A phenylalanine sits in a loop on a CUB domain of rat cubilin, an aromatic ring among small and acidic neighbours. That domain is our target, and our binder is an antibody Fv. Whatever we say about its structure or binding comes from computational prediction, with nothing measured at the bench.

Here is the target: CGGILSGTQGTFAYHSPNDTYIHNVNCFWIVRTDEEKVLHVTFTFFDLESASNCPREYLQIHDGDSSADFPLGRYCGSRPPQGIHSSANALYFHLYSEYIRSGRGFTARWEAK

And here is the starting design: VH: QVQLQESGPGLVKPSETLSLTCTVSGFSIEYGGWHWVRQAPGKGLEWLGVIINGGRPFYNTPFTSRLTISVDTSKNQFSLKLSSVTAADTAVYYCARLRSTYFAHWGQGTLVTVSS VL: EIVLTQSPDFQSVTPKEKVTITCRASQSVGTRLHWYQQKPDQSPKLLIKHATTLQSGIPSRFSGSGSGTDFTLTINSLEAEDAATYYCQQFVGFSLTFGQGTKLEIK

A model of the two together, with the target as the first chain:
Amino acid sequence: CGGILSGTQGTFAYHSPNDTYIHNVNCFWIVRTDEEKVLHVTFTFFDLESASNCPREYLQIHDGDSSADFPLGRYCGSRPPQGIHSSANALYFHLYSEYIRSGRGFTARWEAK
Amino acid sequence: QVQLQESGPGLVKPSETLSLTCTVSGFSIEYGGWHWVRQAPGKGLEWLGVIINGGRPFYNTPFTSRLTISVDTSKNQFSLKLSSVTAADTAVYYCARLRSTYFAHWGQGTLVTVSS
Amino acid sequence: EIVLTQSPDFQSVTPKEKVTITCRASQSVGTRLHWYQQKPDQSPKLLIKHATTLQSGIPSRFSGSGSGTDFTLTINSLEAEDAATYYCQQFVGFSLTFGQGTKLEIK
């Protein structure tokens, strides 16, 4: 799971397998575009465990290409993250879960601007 | 291309609100993060805050109760309001655009004096 | 908050000499440390990005080194136009800070 994505547009996703649960999920995506451009990301599907402060299952997004870059937010529940824009040419995504149930995950579309 | 230009009153009375606008050209303000930095006379640079993702501001801790940063996409501008000012808020105010983790684009700066 | 401490605060220097300015971070910033030059009544100007990368249009007498917590800006063969104040800056997590500045003057 995870990977480095480049170009002008694309999609990436995580969807938990049927009839199993997976513990200790750690998936990382870096989306990168041309140095002069920025990124916009929309989610067409998003469903993670809903809990205050997202302690056990979340998607964490950083404005840059590493976890040391500015955190845009930590997201869980069924409402897709809104207004995800980069300040420069990269975004970093970290999916963490202690236990991810069948049918959980997300689908993201990204576009360079 | 990307250019930033500060505008606003150069004199503000104590206890009132300091208000500045940054006009951006060569790039849409709808995207990226837009910062304010200030510098008191003879002092160093101090980061005030950022507006990111089309309207989500984040403020440096000392300013969280007094600072408002907003965006007007129709004019390609973002703005600073700092309430309850004192003489300590006298400074040159810069708007700036971050690339990655560094400031590649700065406005010219505008001096705001807080005086009776 | 990550504090950046520059050294020295002030230095009076002779043209053609080598100048070294240091910046120490209170926590590791990796290579997310950048250097700016500021002349009187001007905006800061980016010199070095990502600790070591020279910004386009900056003379090659400027160089940067370091990673983690200890960083150095070097001016080889100082020129009179290099009289200015120099700042380091980092942005890690929620912490965006500048060093206190190093003022260089010509003797």

Numbering runs sequentially along each chain. Binder residues carry VH or VL, and the rest belong to cubilin, including our phenylalanine, F70. Each mutant is made from the running best and compared with it.

## VL G93Q

We begin in CDR-L3, putting glutamine at VL G93, whose backbone hydrogen-bonds to the backbone of A68. The mutation is predicted to weaken affinity. No reliable pose emerges, so we can only suspect that this close approach suits a residue without a side chain.

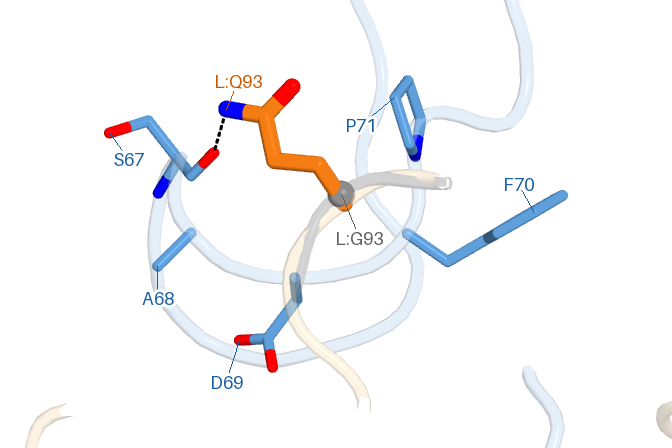
VL G93Q, with the old residue in gray, the new in orange, and target residues S67 through P71 in blue. Throughout, dashed lines are the polar contacts of just the one model drawn; a bond that most other predictions lack is treated as absent in the text.

## VH R99K

In CDR-H3, VH R99 hydrogen-bonds to the backbone of E35, and we try lysine. The predicted outcome is a loss of affinity. The complex is too uncertain to inspect, but since the charge is preserved, arginine's reach and branched hydrogen-bonding tip probably matter.

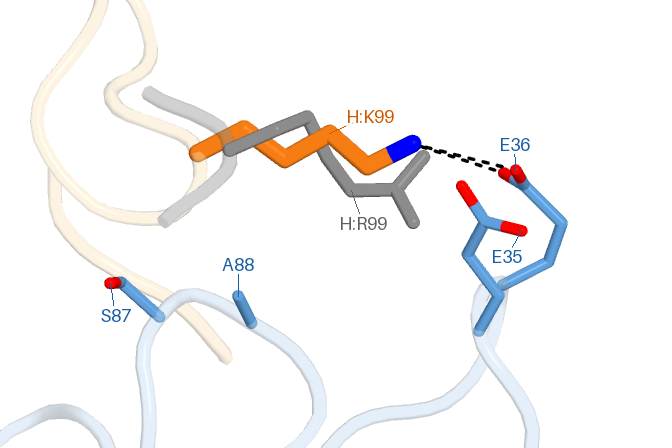
VH R99K beside target residues E35, E36, S87 and A88.

## VH L98T

Next door, VH L98 only grazes S87. With threonine there, the modelled binder far outperforms the running best, and we carry it forward. Threonine still just grazes S87, but VH N53 now rests against S86, and VH R99 against A88. Perhaps the smaller residue lets the surrounding loops settle closer.

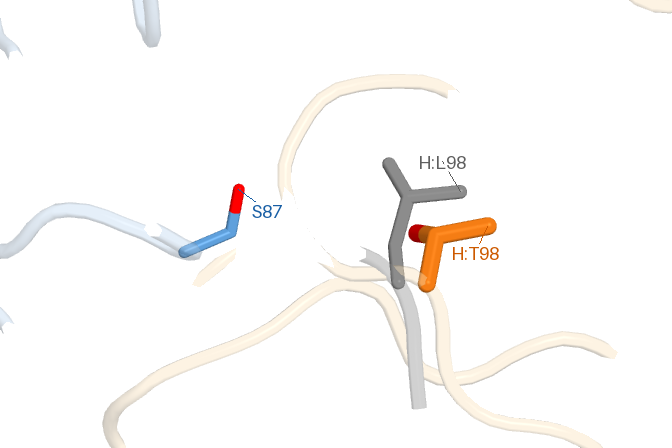
VH L98T beside target residue S87.

## VL G93E

Back at VL G93 and its backbone bond to A68, we try glutamate. This sharply weakens predicted affinity. The bond survives, and glutamate touches A68 and P71, while VL R32 also meets A68. However, VH S100 loses its backbone bond to S87. An acidic side chain may sit poorly beside this already acidic loop and shift the binder.

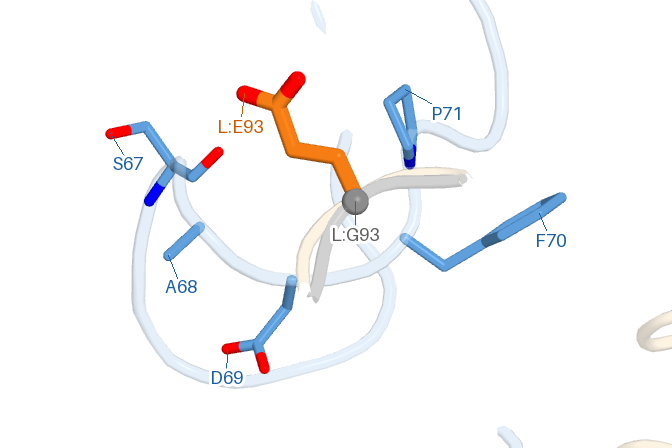
VL G93E with the target loop from S67 to P71.

## VL V92A

VL V92 brushes A68, and we trim it to alanine. The prediction is a loss of affinity. Alanine makes no lasting contact, and the bond between VL G93 and A68 disappears, suggesting that valine helps position its neighbour.

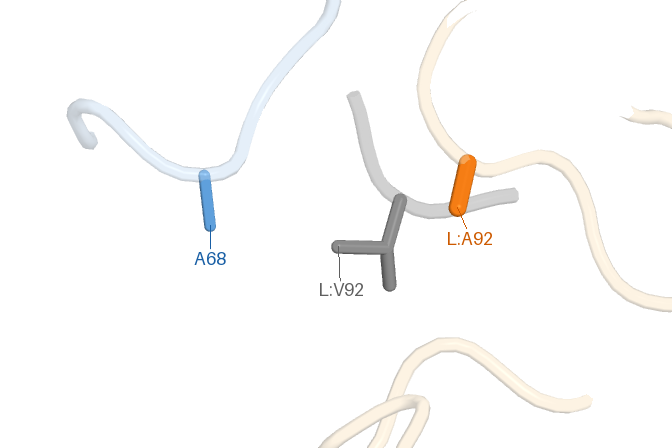
VL V92A near target residue A68.

## VH G32A

Now we add a methyl group in CDR-H1, at VH G32, which in the running best only skims S86 and S87. The mutant is computed to outperform that design and replaces it. Alanine nestles against both serines and bonds to S86, backbone to backbone. VH F27 meets V38, VH V50 meets F70, and VH R97 bonds to the S87 backbone, though VH N53 leaves S86. Alanine plausibly fills a small gap and steadies the loop.

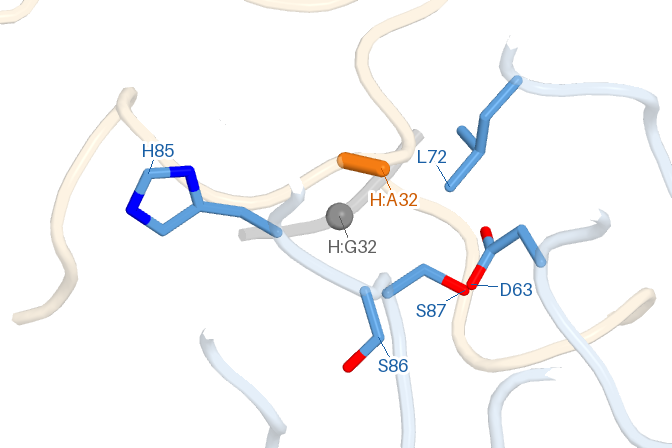
VH G32A among target residues D63, L72, H85, S86 and S87.

## VH Y31I

VH Y31 lies across V38, H85 and K113. Changing it to isoleucine greatly weakens predicted affinity. Of those partners, only H85 remains. VH F27 also leaves V38, VH E30 leaves H85, and VH A32 loses its S86 bond. The broad ring seems to anchor the whole loop.

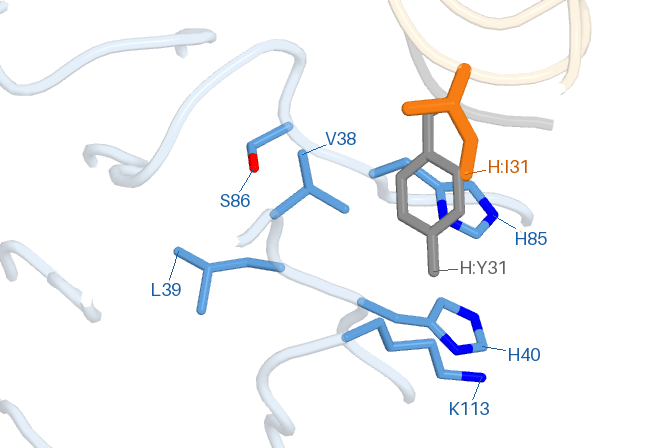
VH Y31I with target residues including V38, H85 and K113.

## VL G93V

This time VL G93, still bonded to A68, becomes valine. The predicted outcome is a large loss of affinity, with no dependable pose. Polar, acidic and hydrophobic replacements have all fared worse, so the position probably relies on glycine's size or backbone freedom.

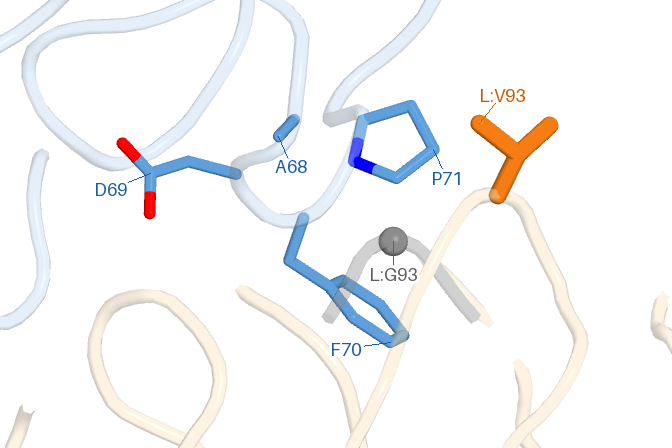
VL G93V beside target residues A68 through P71.

## VH G33I

VH G33 makes faint contact with S87. With isoleucine in its place, the modelled binder falls far behind the running best. The side chain reaches D63 and F70, but VH A32 loses its hold on S86 and S87, and VH F27 leaves V38. The bulk likely pushes the loop out of position.

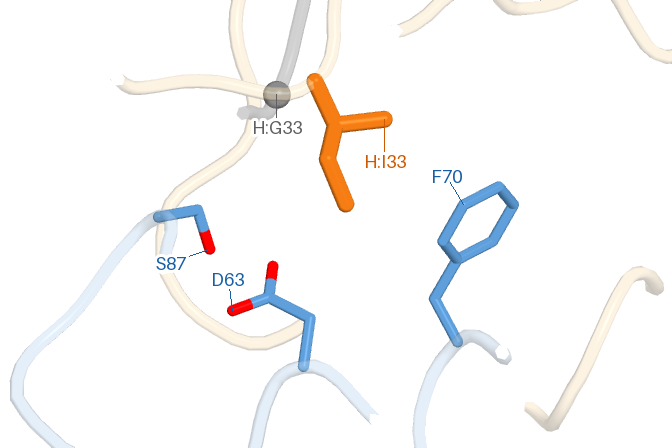
VH G33I among target residues D63, F70 and S87.

## VH G33R

Take the same glycine beside S87 and try arginine. Predicted affinity weakens greatly. Arginine forms a salt bridge with D63 and bonds to the H85 backbone, yet VH A32 loses the same contacts and VH E30 leaves H85. Apparently even complementary charge cannot pay for crowding this loop.

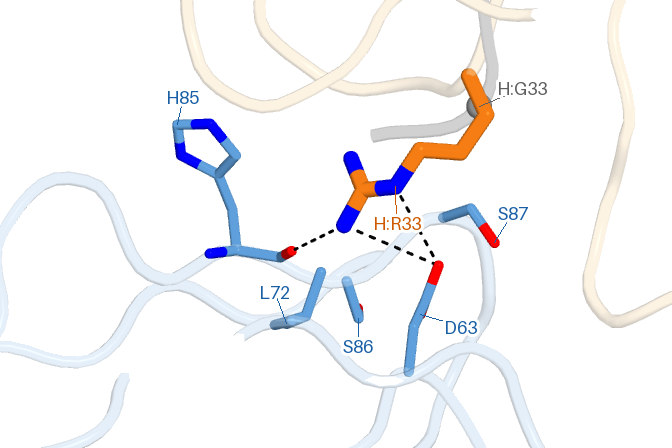
VH G33R with target residues including D63, H85 and S86.

## VH R97N

VH R97 leans on S87 and hydrogen-bonds to its backbone. We shorten it to asparagine, and the prediction is a large loss of affinity. There is no trustworthy pose to examine, though asparagine may simply be too short to make that bond.

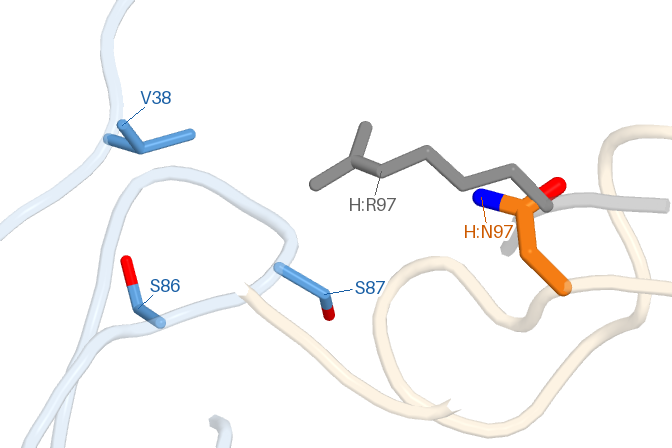
VH R97N near target residues V38, S86 and S87.

## VH E30L

VH E30 rests against H85, and we substitute leucine. The binder is predicted to underperform the running best. Leucine hardly reaches H85, VH F27 leaves V38, and VH A32 loses its S86 bond and S87 contact. VH N53 picks up S86 and VL V92 picks up A68, but those gains seem insufficient to offset a loosened CDR-H1.

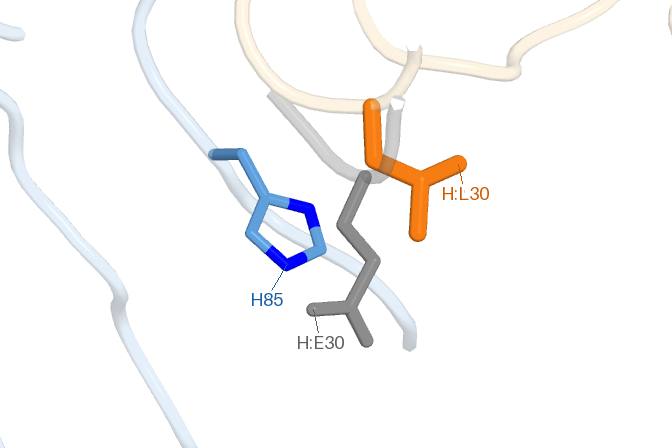
VH E30L beside target residue H85.

## VH T98Y

We return to VH T98, lightly touching S87, and try tyrosine. This strongly weakens predicted affinity, leaving no convincing pose. With threonine ahead of both leucine and tyrosine, space here is probably limited.

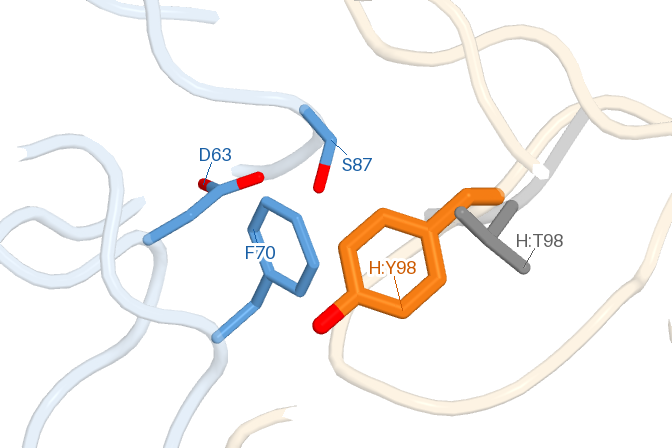
VH T98Y among target residues D63, F70 and S87.

## VH F58Y

In CDR-H2, VH F58 presses against F70, and tyrosine adds just a hydroxyl. The computed outcome is a large loss of affinity. No reliable contacts are available to explain it, although burying a hydroxyl without a partner could be costly.

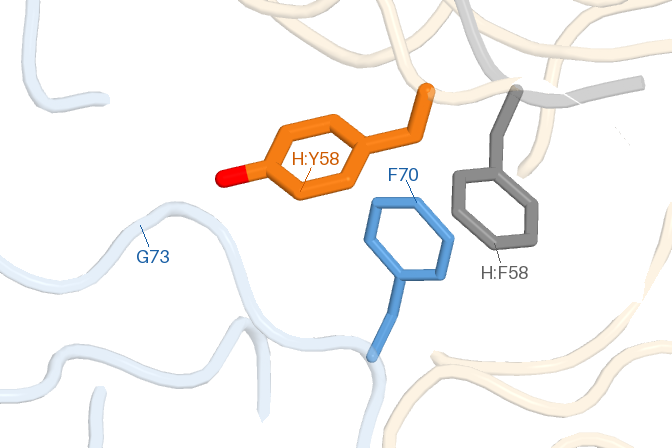
VH F58Y beside target residues F70 and G73.

## VH S100G

VH S100 hydrogen-bonds to S87 through its own backbone. With glycine there, the binder is predicted to outperform the running best, so we keep the mutation. The bond persists, and the contacts don't explain the gain. Glycine might let the loop hold its shape with less strain.

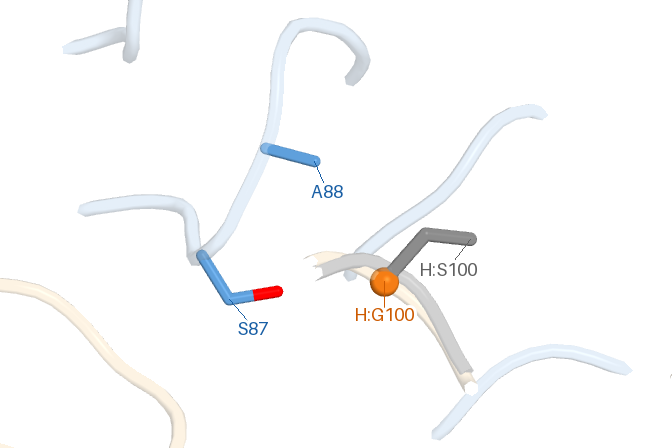
VH S100G near target residues S87 and A88.

## VH R97K

VH R97, still against S87 and bonded to its backbone, now becomes lysine. Predicted affinity drops steeply. Lysine finds no stable contact. VH Y31 gains H40 and VH N53 engages H85, but VH F27 and VH Y31 both leave V38, and VH E30 leaves H85. Taken with asparagine, this suggests that arginine's length and bonding geometry matter beyond its charge.

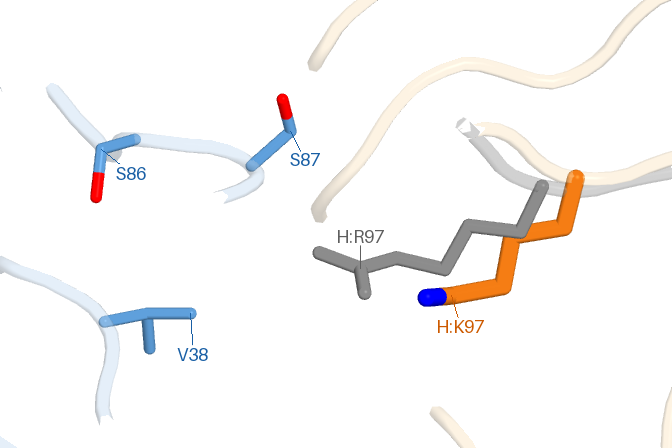
VH R97K with target residues V38, S86 and S87.

## What this target wants

The best design in the series combines VH G32A, VH L98T and VH S100G. Its predicted binding ranks far above the start, and its interface is modelled with confidence.

Here is its sequence: VH: QVQLQESGPGLVKPSETLSLTCTVSGFSIEYAGWHWVRQAPGKGLEWLGVIINGGRPFYNTPFTSRLTISVDTSKNQFSLKLSSVTAADTAVYYCARTRGTYFAHWGQGTLVTVSS VL: EIVLTQSPDFQSVTPKEKVTITCRASQSVGTRLHWYQQKPDQSPKLLIKHATTLQSGIPSRFSGSGSGTDFTLTINSLEAEDAATYYCQQFVGFSLTFGQGTKLEIK

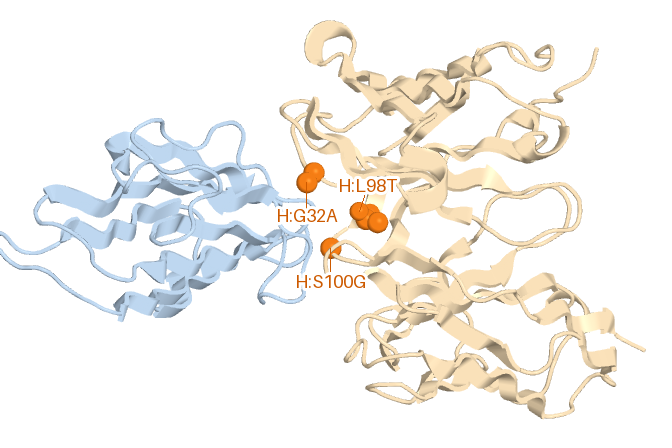
The whole final complex, with cubilin pale blue, the binder pale orange, and side chains that differ from the start as orange spheres.

The predictions favor a binder that hydrogen-bonds to cubilin's loop backbones. VH R97 reaches S87 and VH R99 reaches E35 and K37, and lysine stands in for neither. Small residues bring the binder's own backbone close: VH A32 to S86, VH G100 to S87, and VL G93 to A68.

They also favor hydrophobic company for F70, supplied by VH V50, VH F58, VL F91 and VL F94, though only VH F58 was varied. Across the site, VH Y31 provides a broad ring spanning V38, H85 and K113.

Finally, the predictions argue against bulk at VH G33, VH T98 and VL G93, and against a hydroxyl on VH F58. They favor keeping VH E30 and VL V92, which appear to support nearby backbone bonds. On this surface, even a new salt bridge can come with weaker predicted binding when those bonds are lost.